Side-chain changes at the interface between a helical minibinder and a structural protein

The site on this target, a structural protein or one domain of it, mixes aromatic and aliphatic side chains with charged ones across a largely helical surface. A binder has to cover the nonpolar groups while leaving the polar ones a partner or access to water.

Target sequence: MTNTRLAEVYDGFLGKISDYTLLSNTITDMDINEELFSYFKSARAKFFKCRQSLKTVILVDEENEEYDSFEVELTDYEIEILVSLMLVEYTKPFLMSTEVIKQSLSDKDFKIYSQANQLRELRLLAKELKKEANKMISTYTYQKLDKENYK

Starting minibinder, 80 residues: SSEEEEEEIADLKELLRIFAKILQFLADQVRDKNPELAEYIEYYVDYYEEKAESDDLDVLYAAMNRFLPVLYRIVIKRQQ

Predicted complex (target, then binder):
Amino acid sequence: MTNTRLAEVYDGFLGKISDYTLLSNTITDMDINEELFSYFKSARAKFFKCRQSLKTVILVDEENEEYDSFEVELTDYEIEILVSLMLVEYTKPFLMSTEVIKQSLSDKDFKIYSQANQLRELRLLAKELKKEANKMISTYTYQKLDKENYK
Amino acid sequence: SSEEEEEEIADLKELLRIFAKILQFLADQVRDKNPELAEYIEYYVDYYEEKAESDDLDVLYAAMNRFLPVLYRIVIKRQQ
């Protein structure tokens, strides 16, 4: 049994970003290292009902390269919850941007803006990701995990 | 139809000018607390005002598609 690497969570998150065409256009401007860790810290804090430790440590692999690791082997479902929570954090600025745009524009200009861009789709995606993450945490909390089914 | 293309160009130009208005509003909001961020935003105000003068659909669409990444970056930098 091998403790879960933090990179496994990051790979799950980046894979989801790539699957959503709307989100993949913003990833090229991301400062990967600092932003990924910021999303993870927020996700970890929001997954306070996780039954396993989400603490990470620095370990060294067989090639003497350092990597971040959890102190336990997380289940696949726990990883999926962390990935989903990271997506919620990543999409949060799109929701916040909507309010600023409304404040900055006349009603006429806002109608023109709304017709011509993907903001509505991104807002709907952000709200759905939040609902999904909350549902996954609720399911996790109320069921007895079968580690054979969730790994 | 060239009339449809001319209308599409005009619509995109108006949209890019709207992007510049949004960005100017943001720059004004942050200037007192973060003048460096305000300068970053105003670079993109100028960018959108410049691109809005193009009659090239490829240039207009490229500028349009860049807006959400630019806005995302500004919001992230504002929170720091």

All structures and outcomes here are computed predictions, and no binding has been measured. Mutated residues always belong to the binder, and each mutant is compared with the working design, the best one so far.

The first mutant combines Ile18→Tyr and Phe19→Glu in helix 1 with Tyr72→Ile in helix 3. The starting design cannot be placed reliably on the target, so the original contacts are unknown. The mutant comes out behind in the prediction. It also lacks a settled position, leaving no contacts to explain the result.

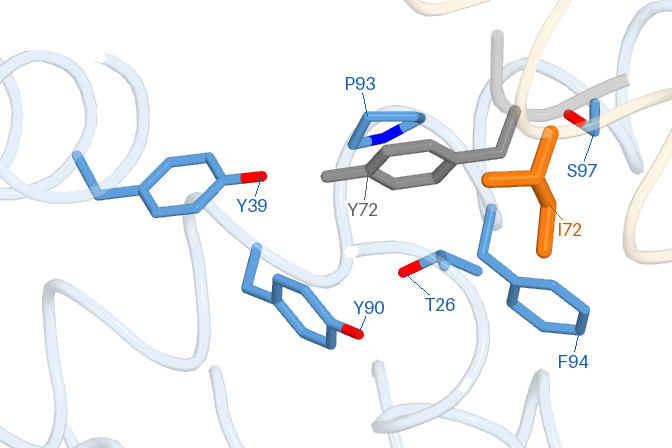
Tyr72→Ile, with the old side chain in gray, the new one in orange, and target residues including Tyr39, Tyr90 and Phe94 in blue. In every panel, a dashed line is a polar contact in that particular model; only those that persist from model to model count as bonds in the text.

Arg73→Tyr, in helix 3, is also made on the starting design. It is expected to enhance affinity and is carried forward. The binder now takes up a defined position, although Tyr73 makes no consistent contact with the target, so direct interactions do not explain the gain.

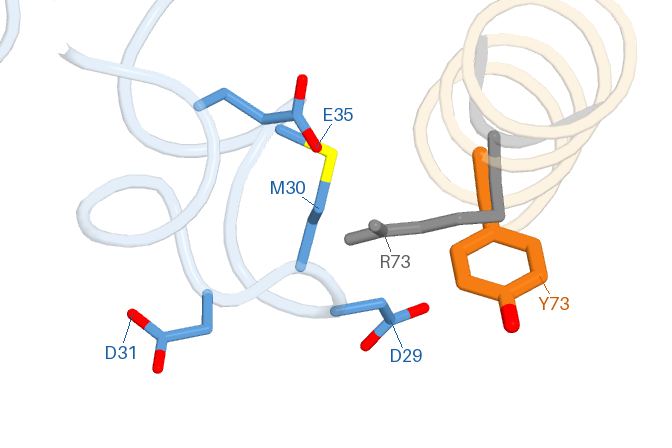
Arg73→Tyr with target Asp29, Met30, Asp31 and Glu35.

Phe19→Leu, Tyr44→Arg and Met64→Val alter helices 1, 2 and 3, respectively. Phe19 rests against target Tyr113, while the other two have no lasting partner. The modelled interface improves, and all three mutations join the working design. Arg44 forms a salt bridge with target Asp29, and Leu19 only grazes target Ile101, Leu105 and Tyr113. Val64 lies against target Tyr113 and Ala116, with its backbone hydrogen-bonded to Asn117. The binder shifts, pairing its Asp11 with target Lys108 and bringing its Leu15 onto Leu105, while its Glu14 and Ile18 lose packing. Charge pairing and a closer fit probably both help, but no single mutation can be credited.

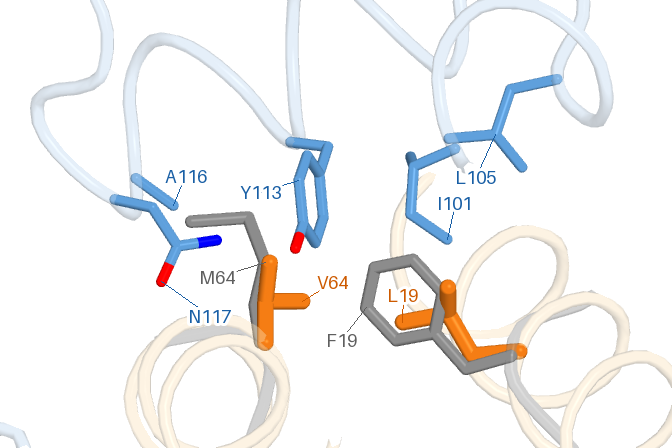
Met64→Val and Phe19→Leu near target Leu105, Tyr113, Ala116 and Asn117, with the old binder overlaid on the new pose.

Tyr61→Val replaces a helix 3 ring that lightly touches target Ala116. The change is computed to be strongly unfavorable. Valine makes no stable contact, and binder Asn65 loses its hydrogen bond to the Ala116 backbone. The ring may support this part of the interface more than its slight contact suggests.

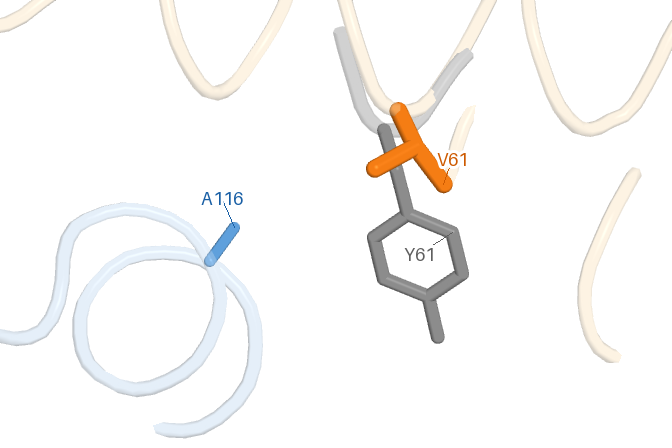
Tyr61→Val beside target Ala116.

Tyr72→His changes a residue that nestles among target Met30, Tyr90, Pro93 and Phe94, with hydrogen bonds to Tyr39 and the Tyr90 backbone. This mutant falls far behind in the prediction. The binder sits differently, with histidine touching target Tyr39, Glu89, Tyr90 and Pro93 and bonding to the Glu89 backbone. The shorter, more polar ring probably cannot reproduce tyrosine's packing and hydrogen bonds together.

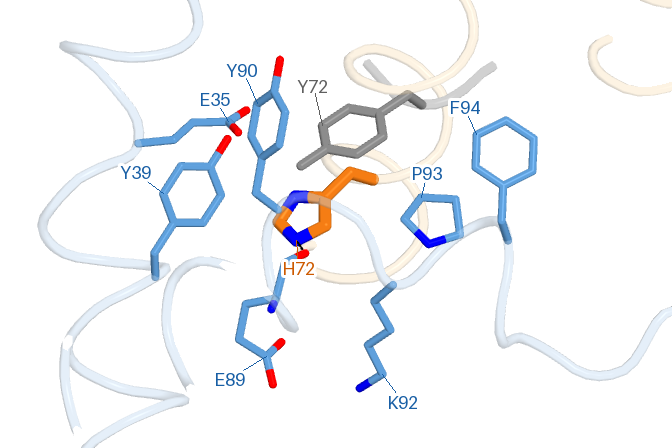
Tyr72→His among target Tyr39, Glu89, Tyr90, Pro93 and Phe94.

Leu71→Tyr puts a ring where helix 3 meets target Ser97 and Ile101. The modelled interface deteriorates sharply. Tyrosine keeps only the Ile101 contact, and binder Leu15 parts from target Asp109. The space seems better suited to leucine than to a long, rigid side chain with a polar tip.

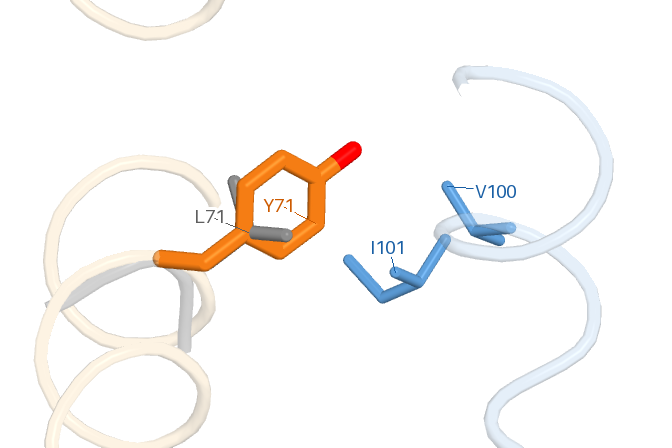
Leu71→Tyr near target Val100 and Ile101, with the old binder overlaid on the new pose.

Arg44→Tyr, Leu71→Phe and Ile76→Val are made together. On the target, Arg44 pairs with Asp29, Leu71 contacts Ser97 and Ile101, and Ile76 contacts Pro93. The combination is expected to reduce affinity. Tyr44 merely brushes Asp29, Phe71 retains leucine's partners, and Val76 moves to target Met30. As the binder shifts, its helix 1 gains some packing but gives up the salt bridge to target Lys108. Lost charge pairing is a plausible cause, though the mutations cannot be separated.

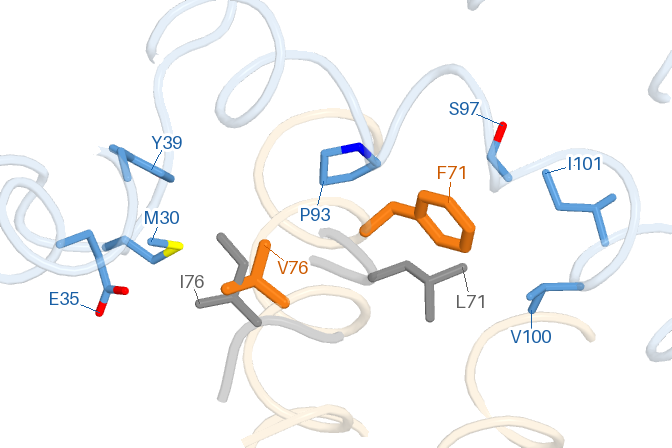
Ile76→Val and Leu71→Phe with target Met30, Pro93, Ser97 and Ile101.

Arg66→Leu, Tyr73→Phe and Val75→Gln all lie in helix 3. Arg66 has a hydrogen bond to target Thr28 and a salt bridge to Asp29, Tyr73 by now rests on target Met30, and Val75 on Pro93. The result is computed to be highly unfavorable, and the binder has no reliable placement. Removing a charge partner for Asp29 and setting a polar amide beside proline could each contribute.

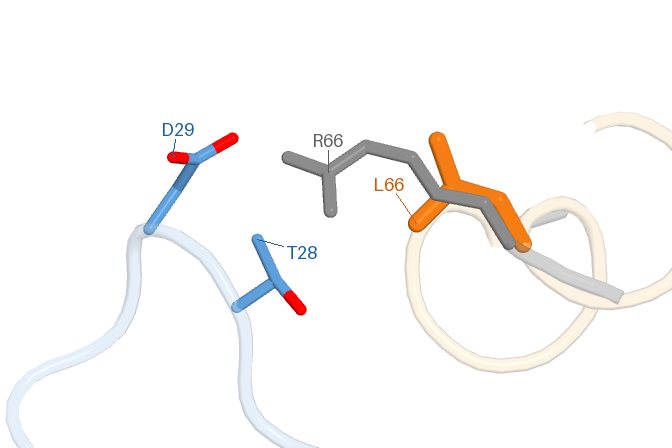
Arg66→Leu near target Thr28 and Asp29, with the mutant overlaid on the earlier pose.

Tyr72→Ser shortens the side chain that reaches target Met30, Tyr39, Tyr90, Pro93 and Phe94. A large loss of affinity is predicted. Serine touches only Pro93 and makes none of tyrosine's hydrogen bonds. Taken with the histidine mutant, this suggests that the site needs both the large ring and a hydroxyl held at its far end.

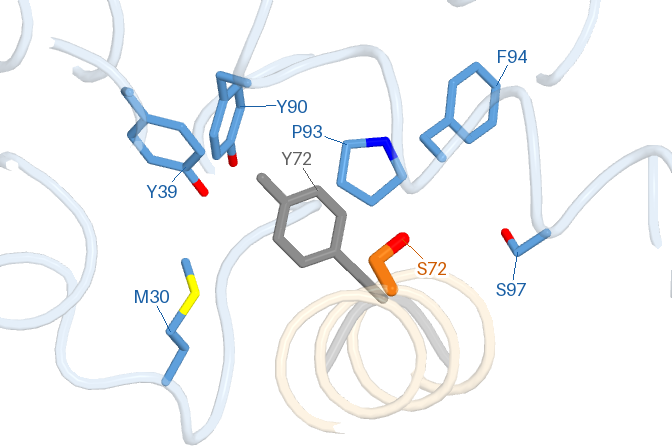
Tyr72→Ser among target Met30, Tyr39, Tyr90, Pro93 and Phe94.

Tyr73→His, Val75→Arg and Gln79→Leu alter the end of helix 3, where the original residues meet target Met30, Pro93 and, faintly, Met96, respectively. The mutant comes out far behind in the prediction, with no dependable binding position. As with glutamine, a polar residue at binder position 75 may suit the proline surface poorly, but neither is tested alone.

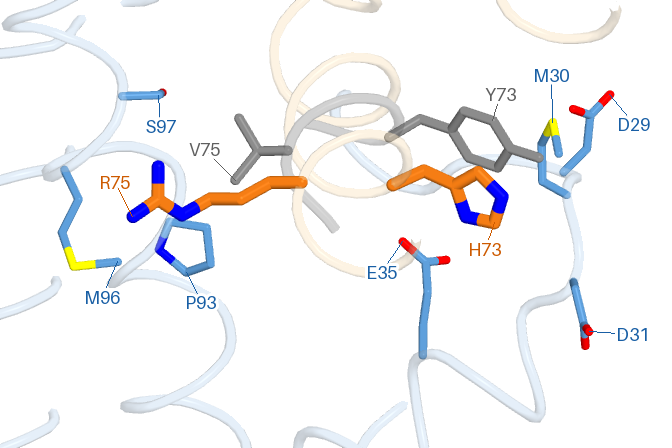
Tyr73→His and Val75→Arg with target Met30, Glu35, Pro93 and Met96.

Leu15→Ile moves a branch point in a helix 1 residue surrounded by target Leu105, Asp109, Ile112 and Tyr113. The modelled interface deteriorates severely, and the binder no longer docks in a defined way. Since the two residues are isomers, the likely cause is shape, with branching next to the backbone fitting the site or the helix less well.

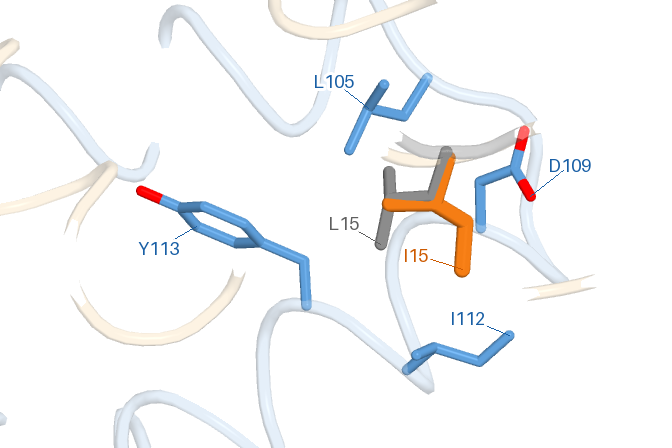
Leu15→Ile among target Leu105, Asp109, Ile112 and Tyr113, with the mutant overlaid on the earlier pose.

Pro69→Leu replaces a proline within helix 3 that sits against target Thr26. It is expected to reduce affinity greatly. Leucine still touches Thr26, but in helix 1, binder Asp11 and Leu15 lose packing against target Lys108 and Tyr113, respectively. Although proline usually disrupts helices, here it may set a geometry that lets both helices engage.

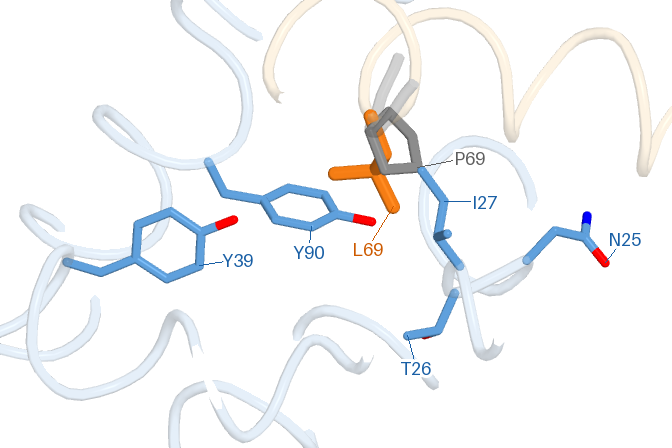
Pro69→Leu near target Thr26, Tyr39 and Tyr90, with the old binder overlaid on the new pose.

Leu12→Phe in helix 1 accompanies Arg66→Glu and Lys77→Phe in helix 3. Leu12 skims target Ile112, Arg66 engages Thr28 and Asp29, and Lys77 forms a salt bridge with Glu35. The prediction puts this mutant far behind, without a trustworthy placement. Removing positive charges and adding a negative one opposite an acidic patch probably creates repulsion, although Phe12 may also matter.

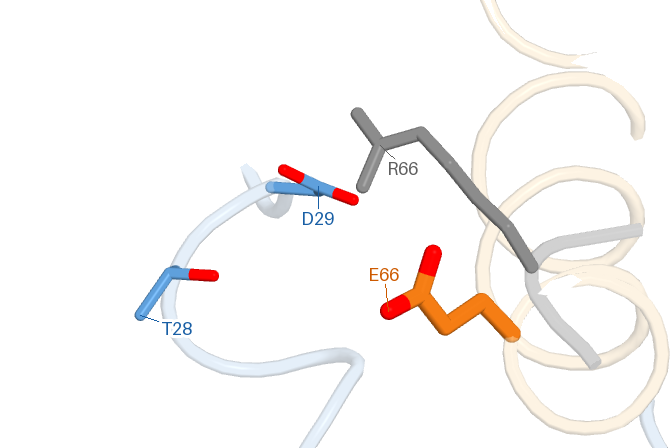
Arg66→Glu with target Thr28 and Asp29.

Leu68→Tyr enlarges a helix 3 residue in contact with target Phe94, Asn117 and Leu119. The mutation is computed to be unfavorable. Tyrosine keeps Phe94 and Leu119 but exchanges Asn117 for target Leu122. Its bulk may drive the accompanying shift, in which helix 1 repacks and binder Asp11 separates from target Lys108.

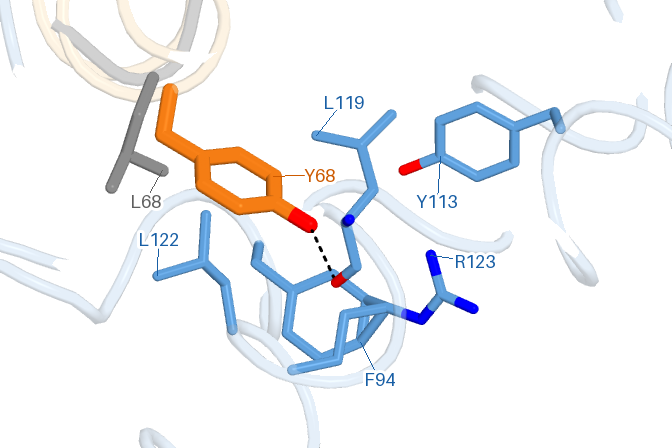
Leu68→Tyr near target Phe94, Leu119 and Leu122, with the old binder overlaid on the new pose.

Leu19→Met lengthens a side chain in light contact with target Ile101, Leu105 and Tyr113. The modelled interface deteriorates. Methionine settles against Tyr113 while binder Val64 loses its contact with that ring, so one interaction may come at the cost of another.

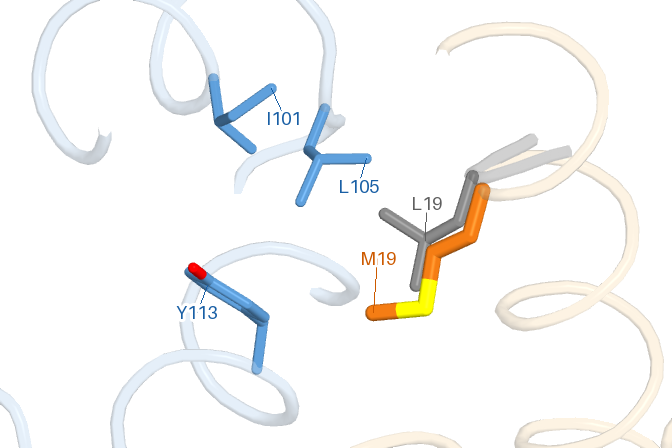
Leu19→Met with target Ile101, Leu105 and Tyr113.

Ile18→Ala trims a helix 1 residue that only just reaches target Leu105 and Asp109. It is expected to enhance affinity greatly and enters the working design. Alanine's own contacts remain marginal, but binder Leu19 and Ile22 now press against target Leu105, and binder Asp11 against Ile112. Binder Val64 and Leu68 give up packing with target Ala116 and Phe94, respectively. The smaller side chain probably allows helix 1 to seat more closely, outweighing those losses.

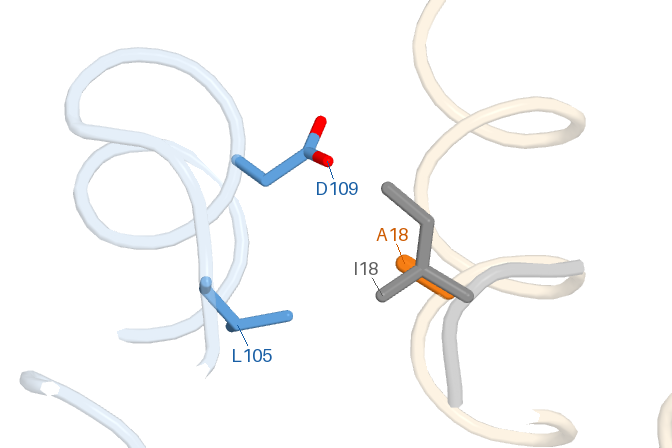
Ile18→Ala beside target Leu105 and Asp109.

This mutant is the best design overall and comes out far ahead of the start, with a confidently predicted interface. It carries Ile18→Ala, Phe19→Leu, Tyr44→Arg, Met64→Val and Arg73→Tyr.

Final sequence: SSEEEEEEIADLKELLRALAKILQFLADQVRDKNPELAEYIEYRVDYYEEKAESDDLDVLYAAVNRFLPVLYYIVIKRQQ

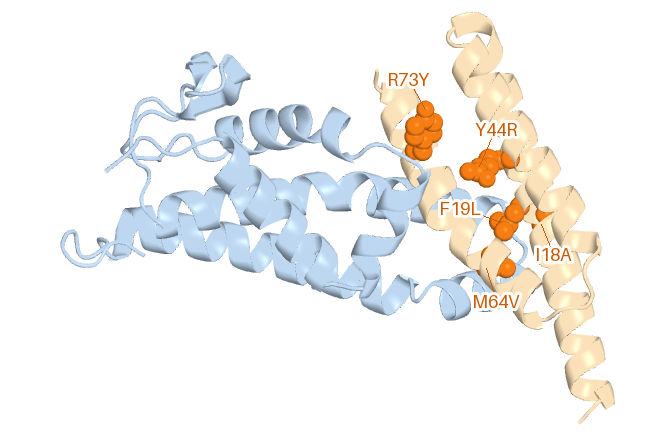
The final complex, with the target in pale blue, the binder in pale orange, and side chains that differ from the start as orange spheres.

Against this target, the predictions favor a binder whose helix 3 presents Tyr72 for both packing and hydrogen bonding, supported by Tyr61, Pro69, Tyr73 and leucines at 68 and 71. In helix 1 they favor leucines at 15 and 19, facing target Leu105 and Tyr113, and a small residue at 18. Complementary charges also appear useful, with binder Arg44 and Arg66 opposite target Asp29, binder Lys77 opposite Glu35, and binder Asp11 opposite Lys108. None of these charges is tested alone, nor are the nonpolar contacts of binder Val64 and Val75. The predictions argue against shrinking Tyr61 or Tyr72, putting aromatic rings at 68 or 71, using isoleucine at 15 or leucine at 69 and, less certainly, placing polar residues at 75 or removing positive charge opposite the acidic patch.